Student: The target is a DUF3168 domain-containing protein from the Telluria group: MTDPIINIRDALEEALASVDPAIDIVHQGEGYEPLPDRPYCEAYLLPGQPNNATVGAGFYQEQGIFQVTLKYPDGIGTLECATRAGLLRALFKRGATFSSGGVDVQIDRTPELSAGSSEDGHWRQDVRIRWHADIFT

The starting design is a 66-residue minibinder: DDYYIFLLRDGDAYLVPASEAAAFAREHDVATHIYIERDEDEDDDEAYLRSRAERLQRKSKEHLAQ

Modelled complex:
Amino acid sequence: MTDPIINIRDALEEALASVDPAIDIVHQGEGYEPLPDRPYCEAYLLPGQPNNATVGAGFYQEQGIFQVTLKYPDGIGTLECATRAGLLRALFKRGATFSSGGVDVQIDRTPELSAGSSEDGHWRQDVRIRWHADIFT
Amino acid sequence: DDYYIFLLRDGDAYLVPASEAAAFAREHDVATHIYIERDEDEDDDEAYLRSRAERLQRKSKEHLAQ
């Protein structure tokens, strides 16, 4: 029996991997050696506090953030990063649904963009995607 | 207006404005609810809310059928 969080991660990461053109994806907990001229992104599943049933058992709602941290080389301007962010906001638009292992994940808001900043030779900008999944036990 | 999605014990789900929620809860056998704050920044709020309620209903009825 698979914990729903694993299915939620799979659904969102499979969706992220489907974006064309492809970008290197560093999944949560993996090592990666950044190269100064190579864009990549990091994917983080950040579960929030589940919403529990108030009457009767057998239902709860997982919810949280799926954060995609874009890392683009410094010195080339920010347009390529912004263009990638647009693709992610289109894929993960409000109401979009992704499924894995019988768990359905739905996007709750237009993804938020952080302010950008430079880190270790890369321009960083986060795309924050709010999701929920309804779990019946 | 904020909304509730009320899930009834038979698996039906209803999207109810918060101003009507107390009356709805008195008149129906509610199993649980989801509270949803209005998002003034989103253009398609009605379609999103309806989709969310319909999906909850589908999953609830699938679960009850097991």
């Amino acid at each position: 029996m698979t914990d729903p969080i694993i299915n939620i991660r799979d659904a969102l990461e499979e969706a992220l991997a489907s974006v064309d053109p492809a970008i290197d994806i560093v999944h949560q907990g993996e090592g990666y050696e950044p190269l100064p001229d190579r864009p990549y992104c990091e994917a983080y599943l950040l579960p929030g506090q589940p919403n529990n049933a108030t009457v009767g058992a057998g239902f709860y709602q997982e919810q949280g953030i799926f954060q995609v941290t874009l890392k683009y080389p410094d010195g080339i301007g920010t347009l390529e990063c912004a263009t990638r962010a647009g693709l992610l906001r289109a894929l993960f638009k409000r109401g979009a649904t992704f499924s894995s292992g019988g768990v359905d994940v739905q996007i709750d808001r237009t993804p938020e963009l952080s302010a950008g900043s430079s880190e270790d030779g890369h321009w960083r900008q986060d795309v924050r995607i709010r999701w929920h999944a309804d779990i019946f036990t | 207006d904020d909304y509730y999605i009320f899930l009834l014990r038979d698996g039906d789900a209803y999207l109810v404005p918060a101003s009507e929620a107390a009356a709805f809860a008195r008149e129906h056998d509610v199993a649980t609810h989801i509270y949803i704050e209005r998002d003034e920044d989103e253009d398609d709020d009605e379609a999103y809310l309806r989709s969310r309620a319909e999906r909850l209903q589908r999953k609830s009825k699938e679960h009850l059928a097991q």

Where do they meet?

Tutor: The binder's second helix lies across the target's strands, reaching aromatic Phe59 and Phe136 and polar Gln61, Asp104, Gln106 and His132. Its first and third strands add packing, while acidic residues in and before that helix meet the target's loop residues Arg94 and Arg109. All structures and binding effects here are predictions from modelled interfaces, not measurements.

Student: The first step is R52I with L56F. In that helix, Arg52 hydrogen-bonds to target Gln61 and His132, and Leu56 rests against target Phe59, Asp134 and Phe136. Does the pair hurt or help binding?

Tutor: It is predicted to hurt badly, and no reliable pose emerges. Lost hydrogen bonds or crowding by the new ring could be responsible.

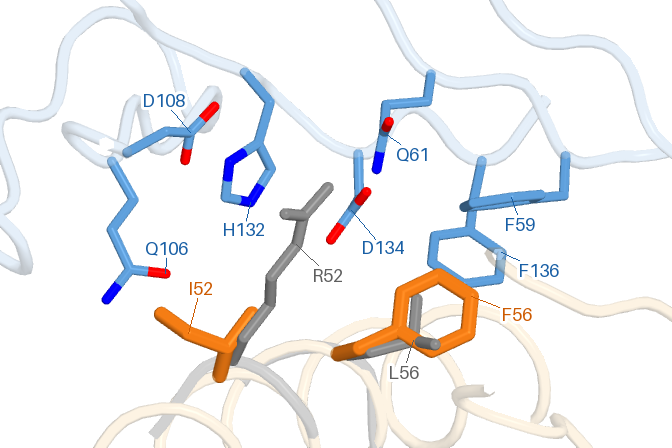
R52I and L56F, overlaid on the parent's pose, with old side chains gray, new ones orange, and target residues including Phe59, Gln61, His132 and Phe136 blue. Here and below, any dashes link polar atoms that lie close in one sampled model; the discussion ignores those that don't recur across predictions.

Student: Binder Leu7, in the first strand, and Lys59, in the helix, touch target Phe136; Lys59 also hydrogen-bonds to target Gly102's backbone. Will the target be bound less tightly after L7I with K59F?

Tutor: Yes, far less tightly, by prediction. The binder's placement becomes uncertain. Phenylalanine cannot make lysine's hydrogen bond, though either mutation may contribute.

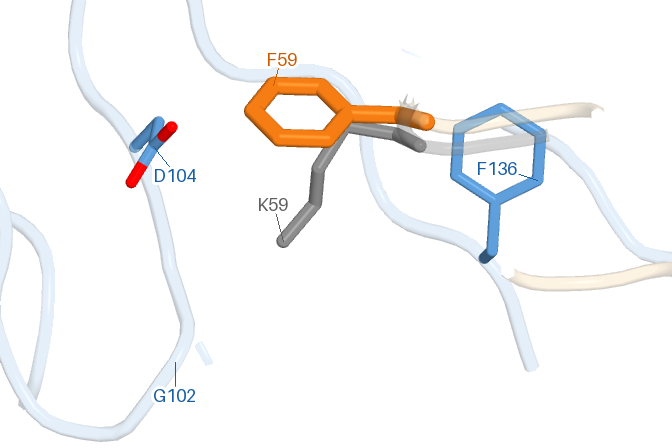
K59F beside target Gly102, Asp104 and Phe136.

Student: Ala31, in the binder's third strand, only grazes target Val55. What would you expect A31L to do to binding?

Tutor: Probably strengthen it. Leu31 settles against target Ala57, and binder Thr32 gains a hydrogen bond to target Thr54. The longer nonpolar side chain seems to reach this loop better. This becomes the parent, the design that further mutations build on.

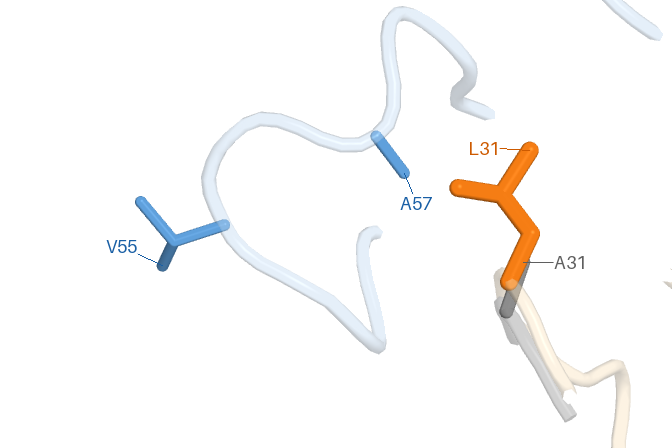
A31L beside target Val55 and Ala57.

Student: Consider H33L, in the same strand, where histidine leans on target Ala53. Does it raise, lower or preserve binding?

Tutor: It sharply lowers predicted binding. Leu33 keeps no lasting contact with the target, suggesting that the flat ring fits where a branched side chain does not.

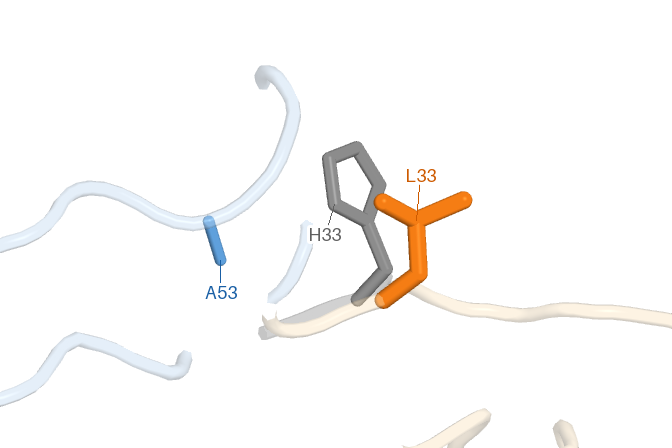
H33L beside target Ala53.

Student: Binder loop residue Asp39 forms a salt bridge with target Arg109. In the helix, Arg55 forms one with target Asp104 and touches Thr97. Say whether D39N with R55Q hurts or helps.

Tutor: It helps, in the prediction, and becomes the parent. Asn39 only brushes target Arg94 and Arg109, and Gln55 lies against target Gln106. Both salt bridges go, as does binder Arg52's hydrogen bond to target His132, and binder Glu62 nears the like charge of target Asp104. These contacts do not explain the gain.

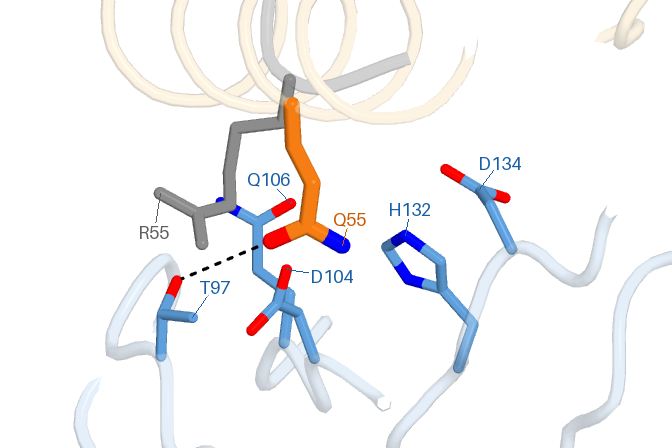
R55Q among target Thr97, Asp104 and Gln106.

Student: The binder's strand residue Ile34 touches target Phe59, and its helix residue Ser60 touches target Phe136. Will binding be less tight after I34W with S60W?

Tutor: Yes, it is expected to be much less tight. Both tryptophans keep those partners, and binder His63 meets target Thr137, but binder Leu31 and His33 lose target Ala57 and Ala53. The added bulk may pry the strand away.

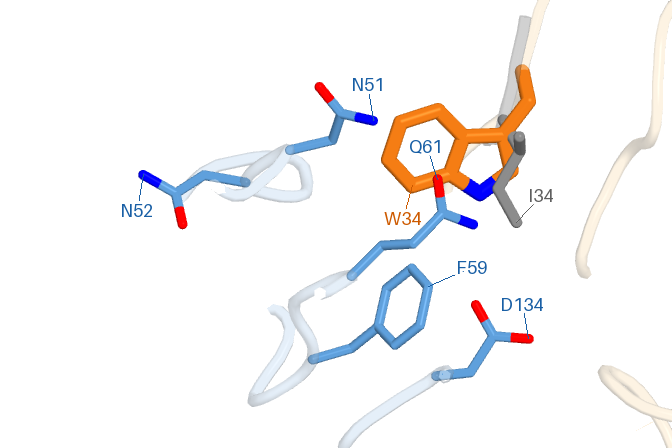
I34W near target Asn52, Phe59 and Gln61.

Student: Binder Thr32 hydrogen-bonds to target Thr54 and touches Phe59, while binder Leu56 sits against target Phe59, Asp134 and Phe136. What should T32S with L56I do to binding, if anything?

Tutor: Probably weaken it. Ser32 only skims the target, and Ile56 loses Phe136. New contacts, including a hydrogen bond from binder Gln55 to target Asp134, apparently cannot offset the thinner packing.

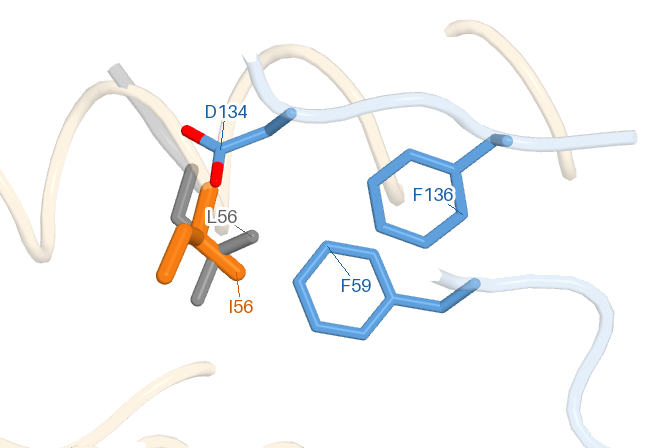
L56I among target Phe59, Asp134 and Phe136.

Student: Consider R52N. The parent's Arg52 hydrogen-bonds to target Gln61 and rests on His132. Is binding raised, lowered or preserved?

Tutor: Raised, as modelled, so this is the new parent. Asn52 hydrogen-bonds to target His132, and binder Ile34 now touches target Gln61. A shorter polar side chain may let the surfaces settle closer.

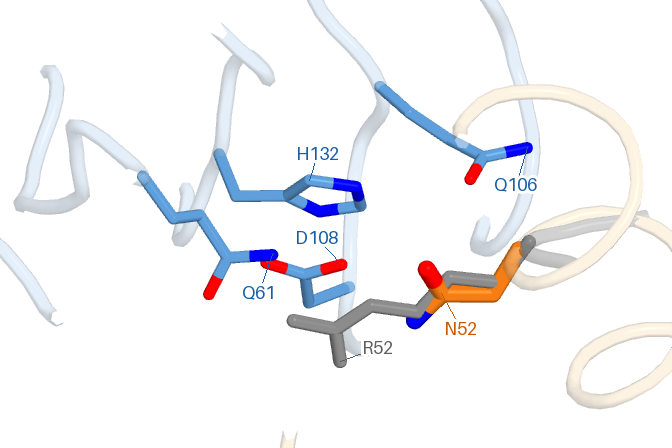
R52N near target Gln61, Gln106 and His132.

Student: Binder Ile34 now contacts target Phe59 and Gln61. Does I34F hurt or help?

Tutor: It hurts predicted binding greatly. Phe34 keeps both partners and adds the target's Asn52, so the contacts offer no clear cause. Taken with the tryptophan variant, it suggests that large rings fit poorly here.

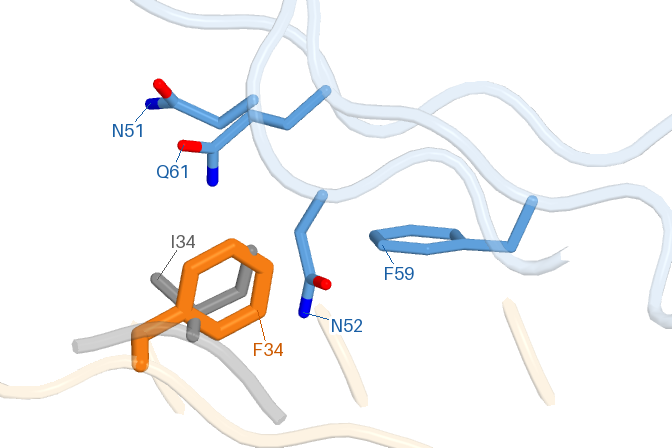
I34F near target Asn52, Phe59 and Gln61.

Student: Binder loop residue Glu42 lies against target Arg94 and hydrogen-bonds to Thr110. Will the target be held less tightly after E42R?

Tutor: Yes, far less tightly in the model. Arg42 finds no stable partner, plausibly because target Arg94 repels its positive charge.

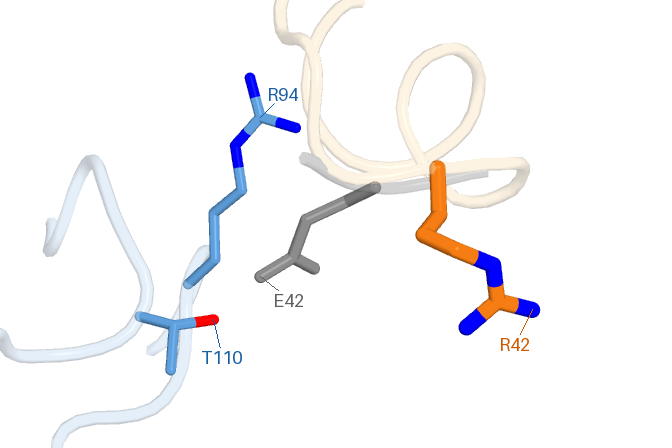
E42R beside target Arg94 and Thr110.

Student: What would you expect from L56H, replacing the binder leucine that meets target Phe59, Asp134 and Phe136?

Tutor: Probably much weaker binding. No dependable pose results. A polar ring likely makes a poor substitute for leucine beside two phenylalanines.

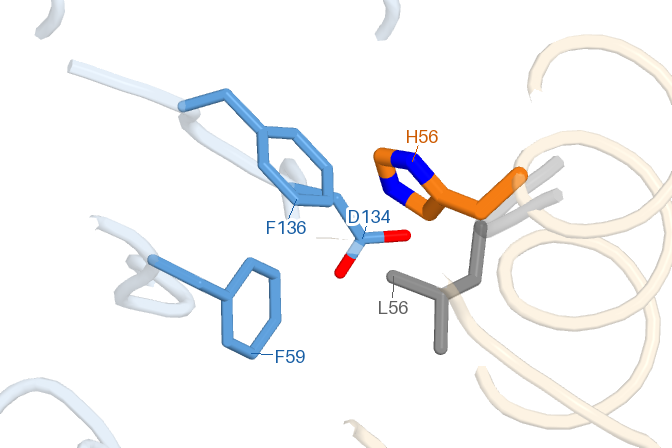
L56H, overlaid on the parent's pose, with target Phe59, Asp134 and Phe136.

Student: Consider T32Y, at the strand threonine that hydrogen-bonds to target Thr54 and touches Phe59. Does it raise, lower or preserve binding?

Tutor: It lowers computed binding. Tyr32 contacts target Asn52 and Phe59 but gives up the hydrogen bond, probably because its hydroxyl sits too far out.

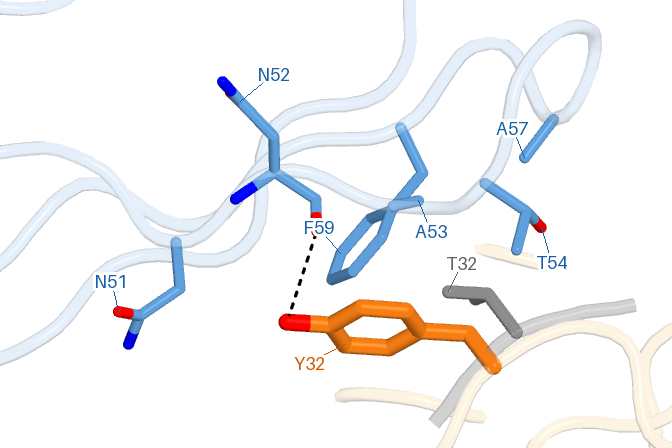
T32Y near target Asn52, Thr54 and Phe59.

Student: The parent's Lys59 hydrogen-bonds to target Gly102's backbone, touches Phe136 and forms a salt bridge with Asp104. Say whether K59Q hurts or helps.

Tutor: It is predicted to hurt severely, leaving the binder without a convincing placement. Glutamine is shorter and neutral, so lysine's reach and charge likely matter.

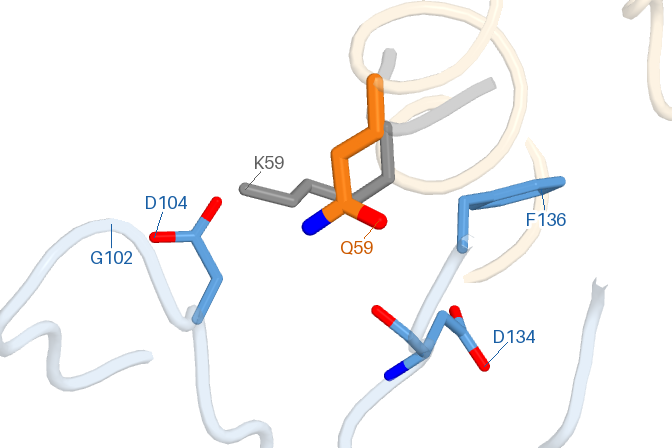
K59Q, overlaid on the parent's pose, with target Gly102, Asp104 and Phe136.

Student: Binder Leu31 rests on target Ala57. Will L31D loosen binding?

Tutor: Yes, greatly, according to the prediction, and the pose is uncertain. Holding a charge against that nonpolar stretch of loop is probably costly.

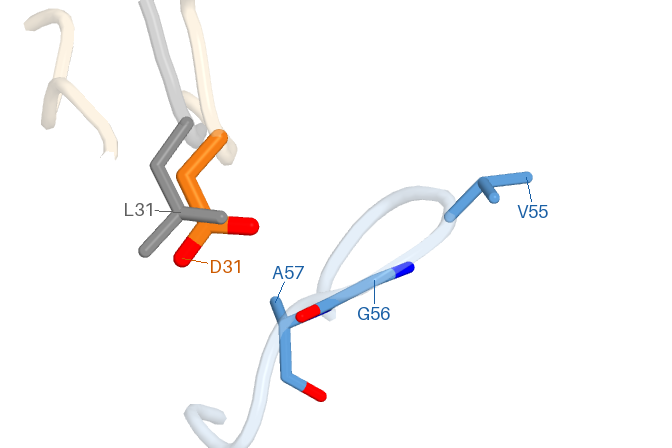
L31D beside target Val55, Gly56 and Ala57.

Student: Ile5, in the binder's first strand, has no regular target contact, and its Gln55 now only brushes target residues including Thr97 and Gln106. What do you expect of I5L with Q55R?

Tutor: Probably a large loss of binding. Leu5 stays out of contact. Arg55 hydrogen-bonds to target Thr97 and Gln106, but binder Asn52 loses its bond to target His132. That may be a poor trade, although an effect of I5L cannot be excluded.

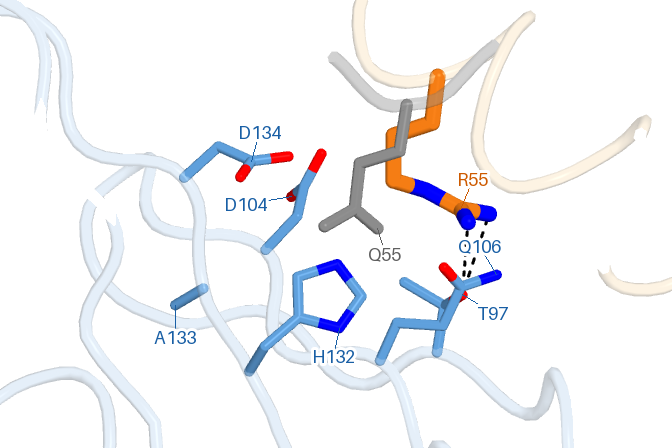
Q55R among target Thr97, Gln106 and His132.

Student: Consider S51D, at a helix serine that hydrogen-bonds to target Gln106. Does binding rise, fall or hold?

Tutor: Predicted binding falls steeply. Asp51 hardly reaches Gln106, and binder Arg58 and Lys59 lose contacts with target Asp104. The larger, charged side chain may shift the helix.

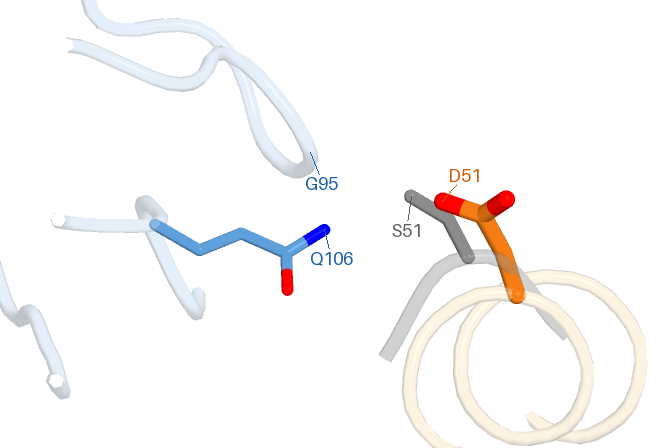
S51D beside target Gly95 and Gln106.

Student: Does L56Y hurt or help, at the binder leucine nestled against target Phe59, Asp134 and Phe136?

Tutor: This step hurts modelled binding badly and yields no trustworthy pose. Tyrosine is probably too bulky and rigid for that space.

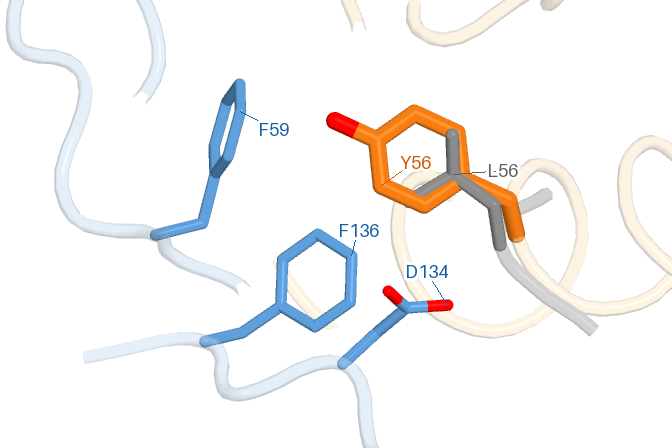
L56Y, overlaid on the parent's pose, with target Phe59, Asp134 and Phe136.

Student: Which design is best overall?

Tutor: The one carrying A31L, D39N, R52N and R55Q. It has a confidently modelled interface and is predicted to bind far better than the start: DDYYIFLLRDGDAYLVPASEAAAFAREHDVLTHIYIERNEDEDDDEAYLRSNAEQLQRKSKEHLAQ

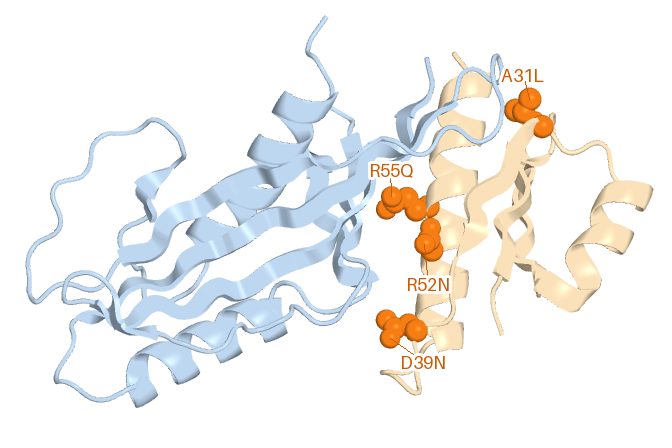
The final complex, with the target pale blue, the binder pale orange and the side chains that differ from the start as orange spheres.

Student: What does this target want from a binder?

Tutor: The predictions favor medium-sized aliphatic side chains on its aromatic patch: binder Leu56 against target Phe59 and Phe136, and binder Ile34 against target Phe59. Along the target loop from Ala53 to Ala57, they favor the binder's nonpolar Leu31, hydrogen-bonding Thr32 and flat His33.

In the binder's helix, they favor small, neutral polar residues, Ser51 and Asn52, facing target Gln106 and His132. Complementary charge is favored at either end, with binder Glu42 by target Arg94 and binder Lys59 by target Asp104. Not every salt bridge is needed, though, since neutral Asn39 and Gln55 do better as a pair.

The predictions argue against rings at binder positions 34 and 56, acids at 31 and 51, a positive charge at 42, and giving up the lysine at 59.